# Mutating a nanobody against a DUF4936 protein

The target is a DUF4936 domain-containing protein from Aquitalea, and the sequence used here may represent a single domain of it.

Target sequence: MSCTVYVYFKIDPASGRQLLPALRQMQAALAVDGIRASLLRRADEAAAAPVQTWMEVYQGVEDVAQFRQQMQQALACFVGVEQMPPRHLECFQPLE

Starting nanobody (VHH) sequence: QVQLQESGGGLVQAGGSLRLSCAASGRPLRYFDVGWFRQAPGKEREFVAAIFYNDGSTKYVDSVKGRFTISRDNSKNTVYLEMNSLKPEDTAVYYCGAIFQSLRLKIPPSSYDYWGQGTQVTVSS

The predicted pose of the binder on its target:
């Protein structure tokens, strides 16, 4: 049964604009083997808010432990671990 | 982005040897699976060899086993294809391709995201 992996973090808009191209490259690299990726911003926050909540979404994850390792490697490769604020990961599966 | 550049092609007599290089810039190749492919005139690009990012394990098409060796030098950000006992049938443009960390080796060219421009290998009788 596949899972959806959510990764969220808080980021100021200027840092977000600077990191966005690298984050998209990272997600494109992770979007293989049936995994689909997207990047979201919390809708009920003002666009000019000094701190925004962003969310990476990865659908179709079959092995969460392996995917976590792949995400760590992709972050190092495309973004740089020190460039990111603390990220919080949660996994969900469909209700049957 | 990963930029790939092949080199080392040329004209060689049957039975001869060549070493192809795939040099990368932009990102470290140690994070990527790398494959060599070739395309003869009028034919589709076909798989030759690949090397996995994690443990360096390799796969080869049957027609080159025992003759070709793929290897990686992370200090030079380069992957090599050593070609020995070359045959006229090996004549083709050789391309290197890369993909970020697959779950298993990808053989179809359509699975690879980054490509070089290719290097010509011509093996005369």
């Amino acid at each position: 049964m596949s899972c959806t992996v959510y990764v969220y973090f808080k980021i100021d808009p200027a840092s977000g604009r600077q990191l966005l191209p690298a984050l998209r490259q990272m997600q494109a690299a992770l979007a293989v083997d049936g995994i689909r990726a997207s990047l979201l911003r919390r809708a009920d926050e003002a666009a000019a808010a000094p701190v925004q909540t962003w969310m990476e979404v990865y659908q179709g994850v079959e092995d969460v432990a392996q995917f976590r390792q792949q995400m760590q490697q992709a972050l190092a490769c495309f973004v740089g671990v020190e460039q990111m604020p603390p990220r919080h990961l949660e996994c969900f599966q469909p209700l049957e | 982005q990963v930029q790939l550049q092949e080199s080392g092609g040329g004209l060689v007599q049957a039975g001869g040897s060549l070493r192809l290089s795939c040099a990368a810039s932009g990102r470290p190749l140690r994070y990527f699976d790398v494959g060599w492919f070739r395309q003869a005139p009028g034919k589709e690009r076909e798989f030759v060899a690949a090397i996995f990012y994690n443990d360096g394990s390799t796969k080869y098409v049957d027609s080159v086993k025992g003759r070709f060796t793929i290897s990686r030098d992370n200090s030079k950000n380069t992957v090599y294809l050593e070609m020995n006992s070359l045959k006229p049938e090996d004549t083709a443009v050789y391309y290197c391709g890369a993909i970020f960390q697959s779950l298993r080796l990808k053989i179809p060219p359509s699975s690879y995201d980054y490509w070089g421009q290719g290097t010509q290998v011509t093996v005369s009788s």

Residues are numbered sequentially along each chain, without an antibody numbering scheme. Every structure, and every gain, loss or tie described here, was computed rather than measured.

The site spanned two largely helical stretches of the target, Q25 to D33 and Q66 to F78, where small or hydrophobic residues lay among glutamines, with an acidic residue, D33, in a loop. In the starting model, the nanobody's CDR1 residues R27, Y31 and F32 gathered around target C77. In CDR3, F100 lay against target A29, Q73, A74 and F78, while L103 and K106 engaged target D33.

## Step 1: L103R

The CDR3 mutation L103R was predicted to impair binding. Leucine had rested against target D33 and hydrogen-bonded to it through the backbone. Arginine might seem a natural partner for an aspartate, but the variant could not be placed reliably on the target. Nanobody K106 already formed a salt bridge with D33, so another positive charge may have been unwelcome. The starting design was kept.

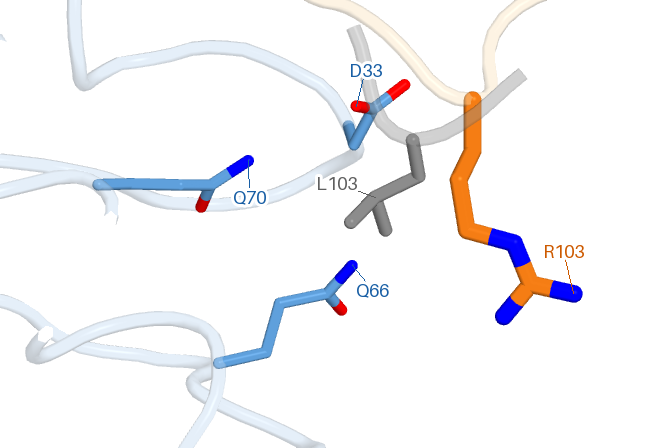
L103R laid onto the earlier pose near target D33, Q66 and Q70, with the old side chain gray, the new one orange and target residues blue. Throughout, dashed lines are the polar contacts of just the one model drawn; some don't hold up in repeat predictions, and the text doesn't count them.

## Step 2: Y31R/F100L

Y31R in CDR1, combined with F100L in CDR3, came out behind the starting design in the prediction and was dropped. Y31 had leaned on target Q73 and C77, and F100 had bridged both stretches of the site. The model gave no dependable placement for the variant. Losing aromatic surface could explain this, although the effects of the two mutations could not be separated.

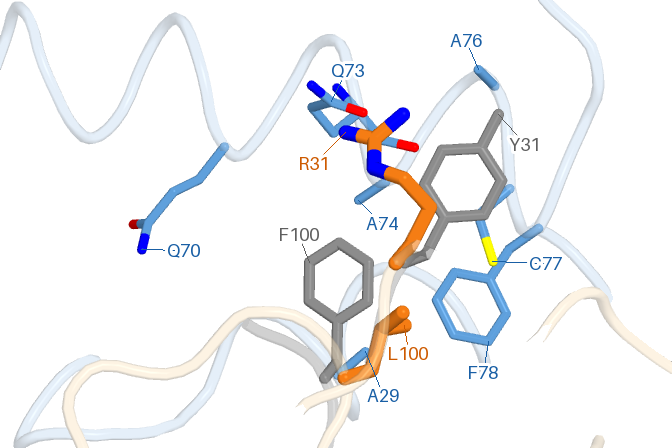
Y31R/F100L overlaid on the earlier pose beside target A29, Q73, A74, C77 and F78.

## Step 3: D113R

The calculation strongly favored D113R in CDR3. The aspartate had made no lasting contact, whereas arginine lay against target A28 and hydrogen-bonded to its backbone. Nanobody V2, in the framework, also gained contact with target F78. Arginine's length and hydrogen-bond donors probably let it reach a backbone carbonyl that a short, acidic side chain could not use. This became the best design so far.

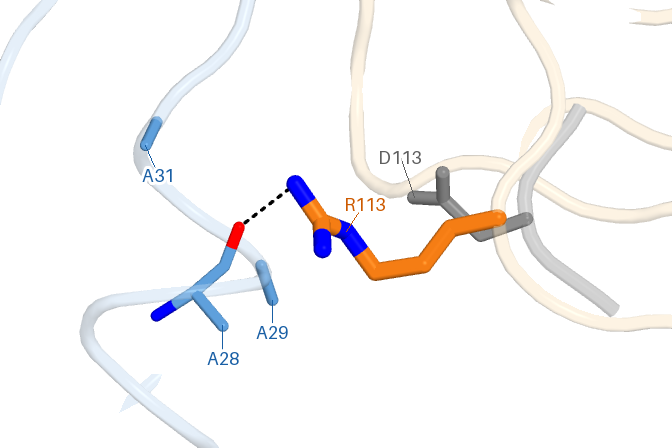
D113R with target A28, A29 and A31.

## Step 4: Y31K

On the D113R background, Y31K came out far behind in the prediction, and tyrosine stayed. The ring had covered target Q73 and C77, but the lysine variant's position on the target was uncertain, leaving no new contacts to interpret. One possibility is that CDR1, which already carried R27, accommodated another positive charge poorly.

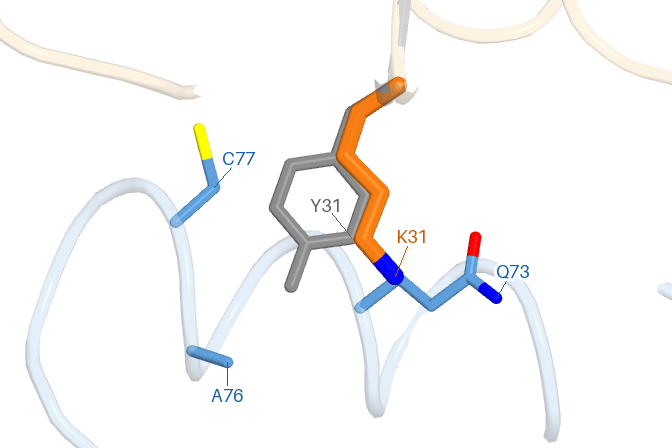
Y31K superimposed on the earlier pose near target Q73, A76 and C77.

## Step 5: Y53L/F100Y

Pairing Y53L in CDR2 with F100Y was predicted to impair binding severely, and neither was retained. Y53 had only grazed target Q70, while F100 had been surrounded by target A29, L30, Q70, Q73, A74 and F78. No trustworthy arrangement emerged for the variant. Burying a hydroxyl in that largely nonpolar pocket could be costly, though Y53L may also have contributed.

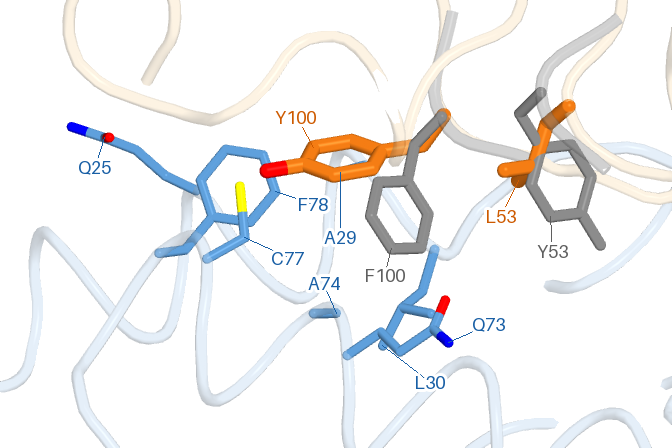
Y53L/F100Y laid onto the earlier pose, with target residues including A29, L30, A74 and F78.

## Step 6: L103V

L103V left predicted binding about the same. Valine preserved both the backbone hydrogen bond and the close contact with target D33, as might be expected when an interaction relies on the main chain. Nanobody R27 lost its hydrogen bond to the backbone of target C77 without an evident penalty. Leucine was kept.

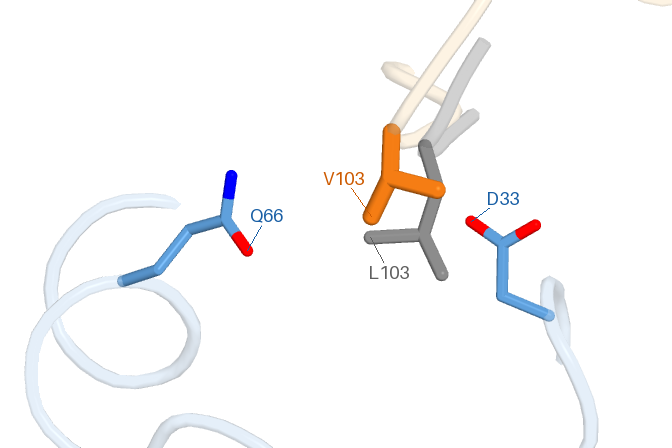
L103V beside target D33 and Q66.

## Step 7: R27P

R27P in CDR1 was predicted to improve binding and joined D113R in the best design so far. Arginine had hydrogen-bonded to target Q25 and the C77 backbone, and had touched C77 and F78. Proline kept only the C77 contact. Nanobody F32 also lost contact with target C77, and F100 with target F78. These losses did not explain the gain, but proline may have steadied the loop in a useful shape.

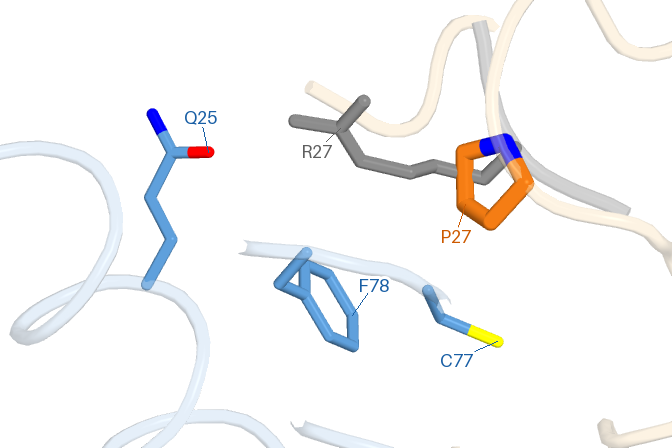
R27P near target Q25, C77 and F78.

## Step 8: Y114R

The calculation strongly disfavored Y114R in CDR3, so it was discarded. Tyrosine had brushed target Q25, A29 and F78, whereas arginine found no stable partner. Nanobody P27, F32 and F100 gained contacts around target C77 and F78, but V2 lost F78, and F100 and Q101 lost their packing against target Q70. This reshuffling suggested that the tyrosine helped seat the nanobody despite its light contact.

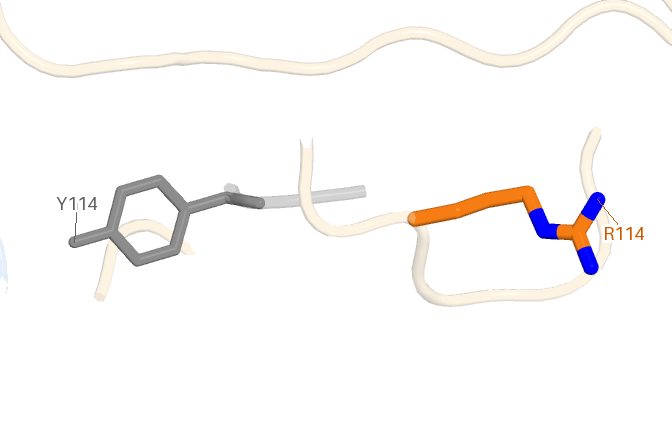
Y114R with the old binder laid onto the new pose and no target residue close enough to draw.

## Step 9: Y31K

With proline now at position 27, Y31K came out level with the best design so far in the prediction. Lysine maintained tyrosine's contacts with target Q73 and C77 and added a hydrogen bond to Q73. Nanobody P27 and F100 picked up target F78, while F100 lost target Q70. Only R27P distinguished this background from that of step 4, so removing the arginine may have made the lysine's charge tolerable. Y31 remained in place.

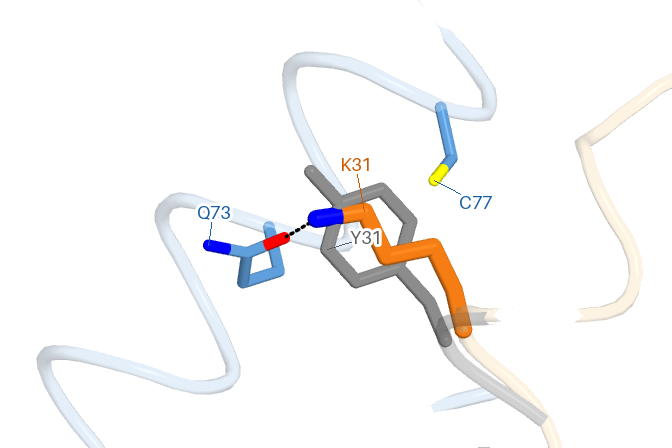
Y31K against target Q73 and C77.

## Step 10: Y114F

Y114F was disfavored by the calculation and set aside. Phenylalanine settled against target A29 and F78 more firmly than tyrosine had, but nanobody R113 no longer lay against target A28. Closer hydrophobic contact at one position may have come at the expense of its neighbor.

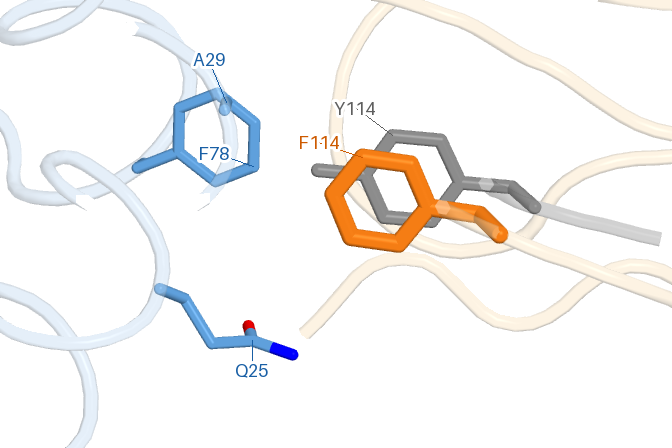
Y114F with target Q25, A29 and F78.

## Step 11: L103M

L103M made no appreciable difference to predicted binding, and leucine again stayed. Methionine reproduced the backbone hydrogen bond and contact with target D33. Together with the valine and arginine results, this suggested that the position accepted various uncharged, hydrophobic shapes.

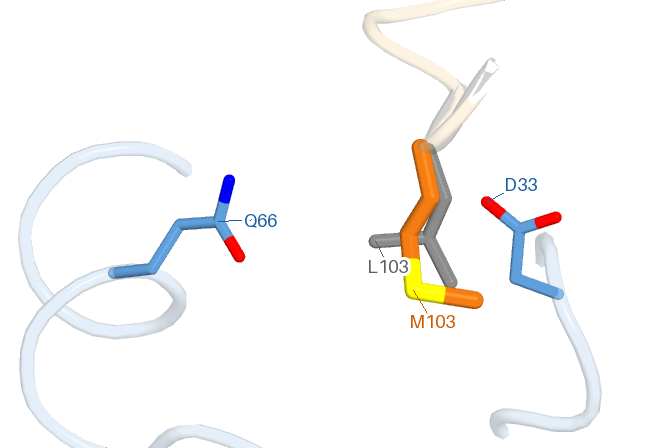
L103M beside target D33 and Q66.

## Step 12: Y114H

Y114H came out behind in the prediction and was not adopted. The smaller, more polar histidine did not sustain tyrosine's light contacts with target Q25, A29 and F78, and nanobody R113 again lost its packing against target A28. Since arginine, phenylalanine and histidine all fared worse, tyrosine's combination of ring size and hydroxyl seemed to suit this edge of the interface.

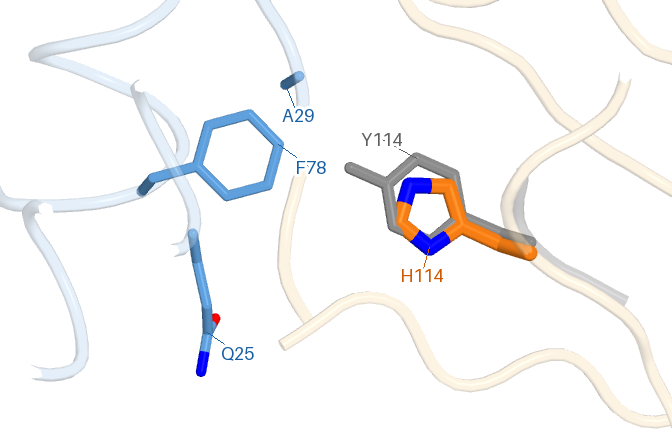
Y114H near target Q25, A29 and F78.

## Step 13: D33N

D33N, in the nanobody's own CDR1, was predicted to improve binding and was carried forward with R27P/D113R. Neither aspartate nor asparagine made steady contact with the target. In CDR3, however, F100 regained target F78, S102 formed a hydrogen bond to target D33, and L103 shifted its packing from target D33 to Q66. Removing the charge may have acted indirectly, by letting CDR3 settle differently.

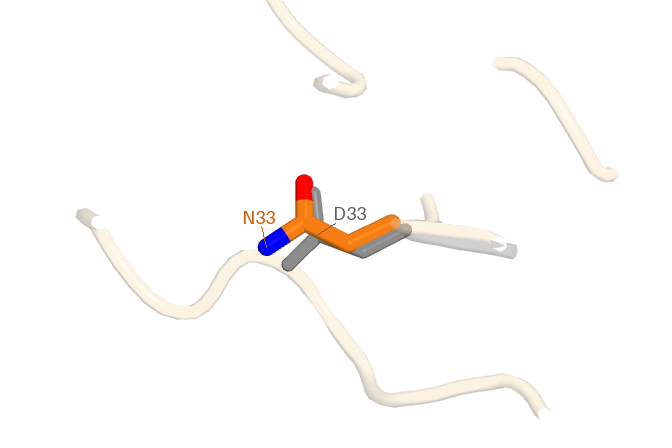
Nanobody D33N, with no target residue near enough to be drawn.

## Step 14: I99V/Q101S

The CDR3 pair I99V/Q101S fell far behind the best design so far in the prediction and was dropped. Valine touched target V32 as isoleucine had. Serine kept glutamine's backbone hydrogen bond to target Q70, but lost the packing against Q70 and the hydrogen bond to target Q73. Nanobody L103 also lost its backbone bond to target D33. The contacts pointed toward position 101, although this pair alone could not establish the cause.

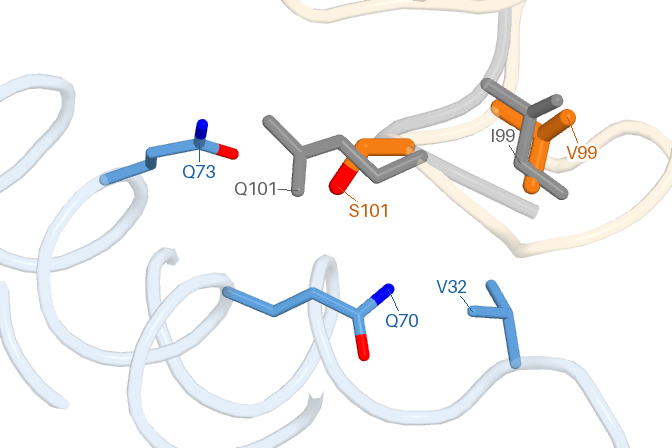
I99V/Q101S with target V32, Q70 and Q73.

## Step 15: Q101G

Q101G alone was predicted to impair binding sharply, so glutamine was retained. Like serine, glycine preserved only the backbone bond to target Q70. Nanobody F100 traded target Q70 for C77, and F32 lost target F78. Glutamine's side chain appeared to matter because it was long enough to lie along Q70 and polar enough to hydrogen-bond to Q73.

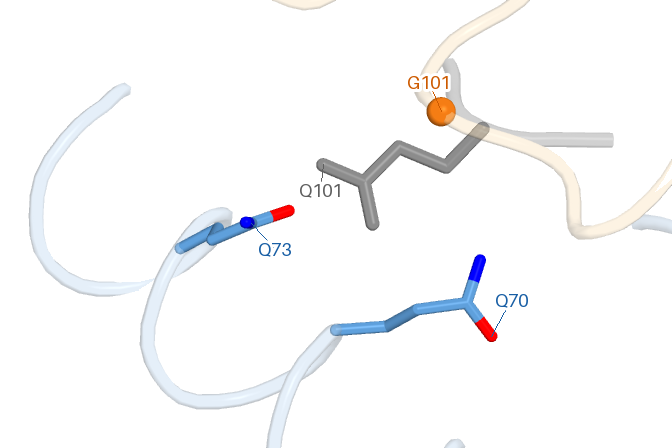
Q101G beside target Q70 and Q73.

## Step 16: Y31Q/I99V

The calculation favored Y31Q/I99V, and both mutations were kept. Glutamine at position 31 held tyrosine's contact with target C77 but gave up Q73, while valine at 99 still touched target V32. The contacts did not account for the improvement, and neither mutation was tested alone. The result did add to the suspicion that Q101S had caused the loss in step 14.

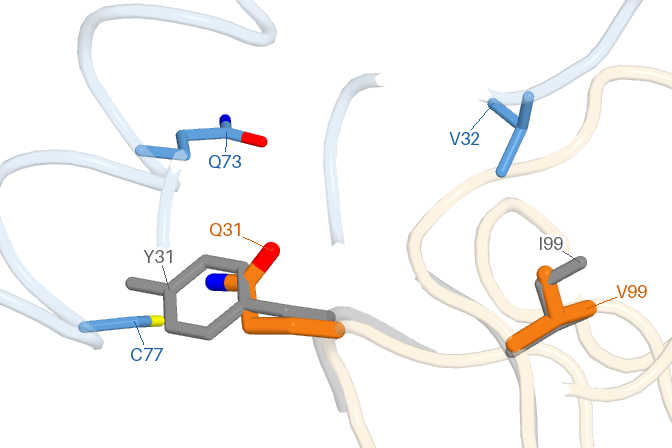
Y31Q/I99V with target V32, Q73 and C77.

## The final design

The best design overall carried R27P/Y31Q/D33N/I99V/D113R. It came out far ahead of the starting nanobody in the prediction, with a confidently modelled interface.

Final sequence: QVQLQESGGGLVQAGGSLRLSCAASGPPLRQFNVGWFRQAPGKEREFVAAIFYNDGSTKYVDSVKGRFTISRDNSKNTVYLEMNSLKPEDTAVYYCGAVFQSLRLKIPPSSYRYWGQGTQVTVSS

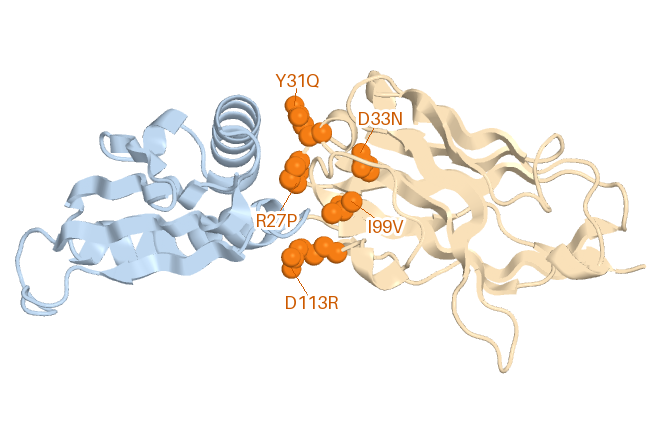
The final complex, with the target pale blue, the nanobody pale orange and side chains that differ from the start shown as orange spheres.

## What this target wants from a binder

The predictions favored an interface carried mainly by CDR3. Nanobody F100 filled the pocket around target A29, L30, A74 and F78, beside a small hydrophobic residue at 99 that met target V32. Polar contacts surrounded this core: Q101 engaged target Q70 and Q73, R113 reached the backbone of target A28 and A31, and S102, K106 and the backbone at 103 held target D33. Position 103 accepted leucine, valine or methionine, while 114 did best as tyrosine.

In CDR1, the calculation preferred proline at 27 and neutral asparagine at 33, with F32 resting against target F78. Position 31 needed no aromatic ring once P27 was present, and glutamine there was favored together with V99.

The predictions argued against shortening Q101, replacing Y114, putting arginine at 103, or combining lysine at 31 with R27. Replacing F100 also looked risky, though it was only tried alongside other mutations.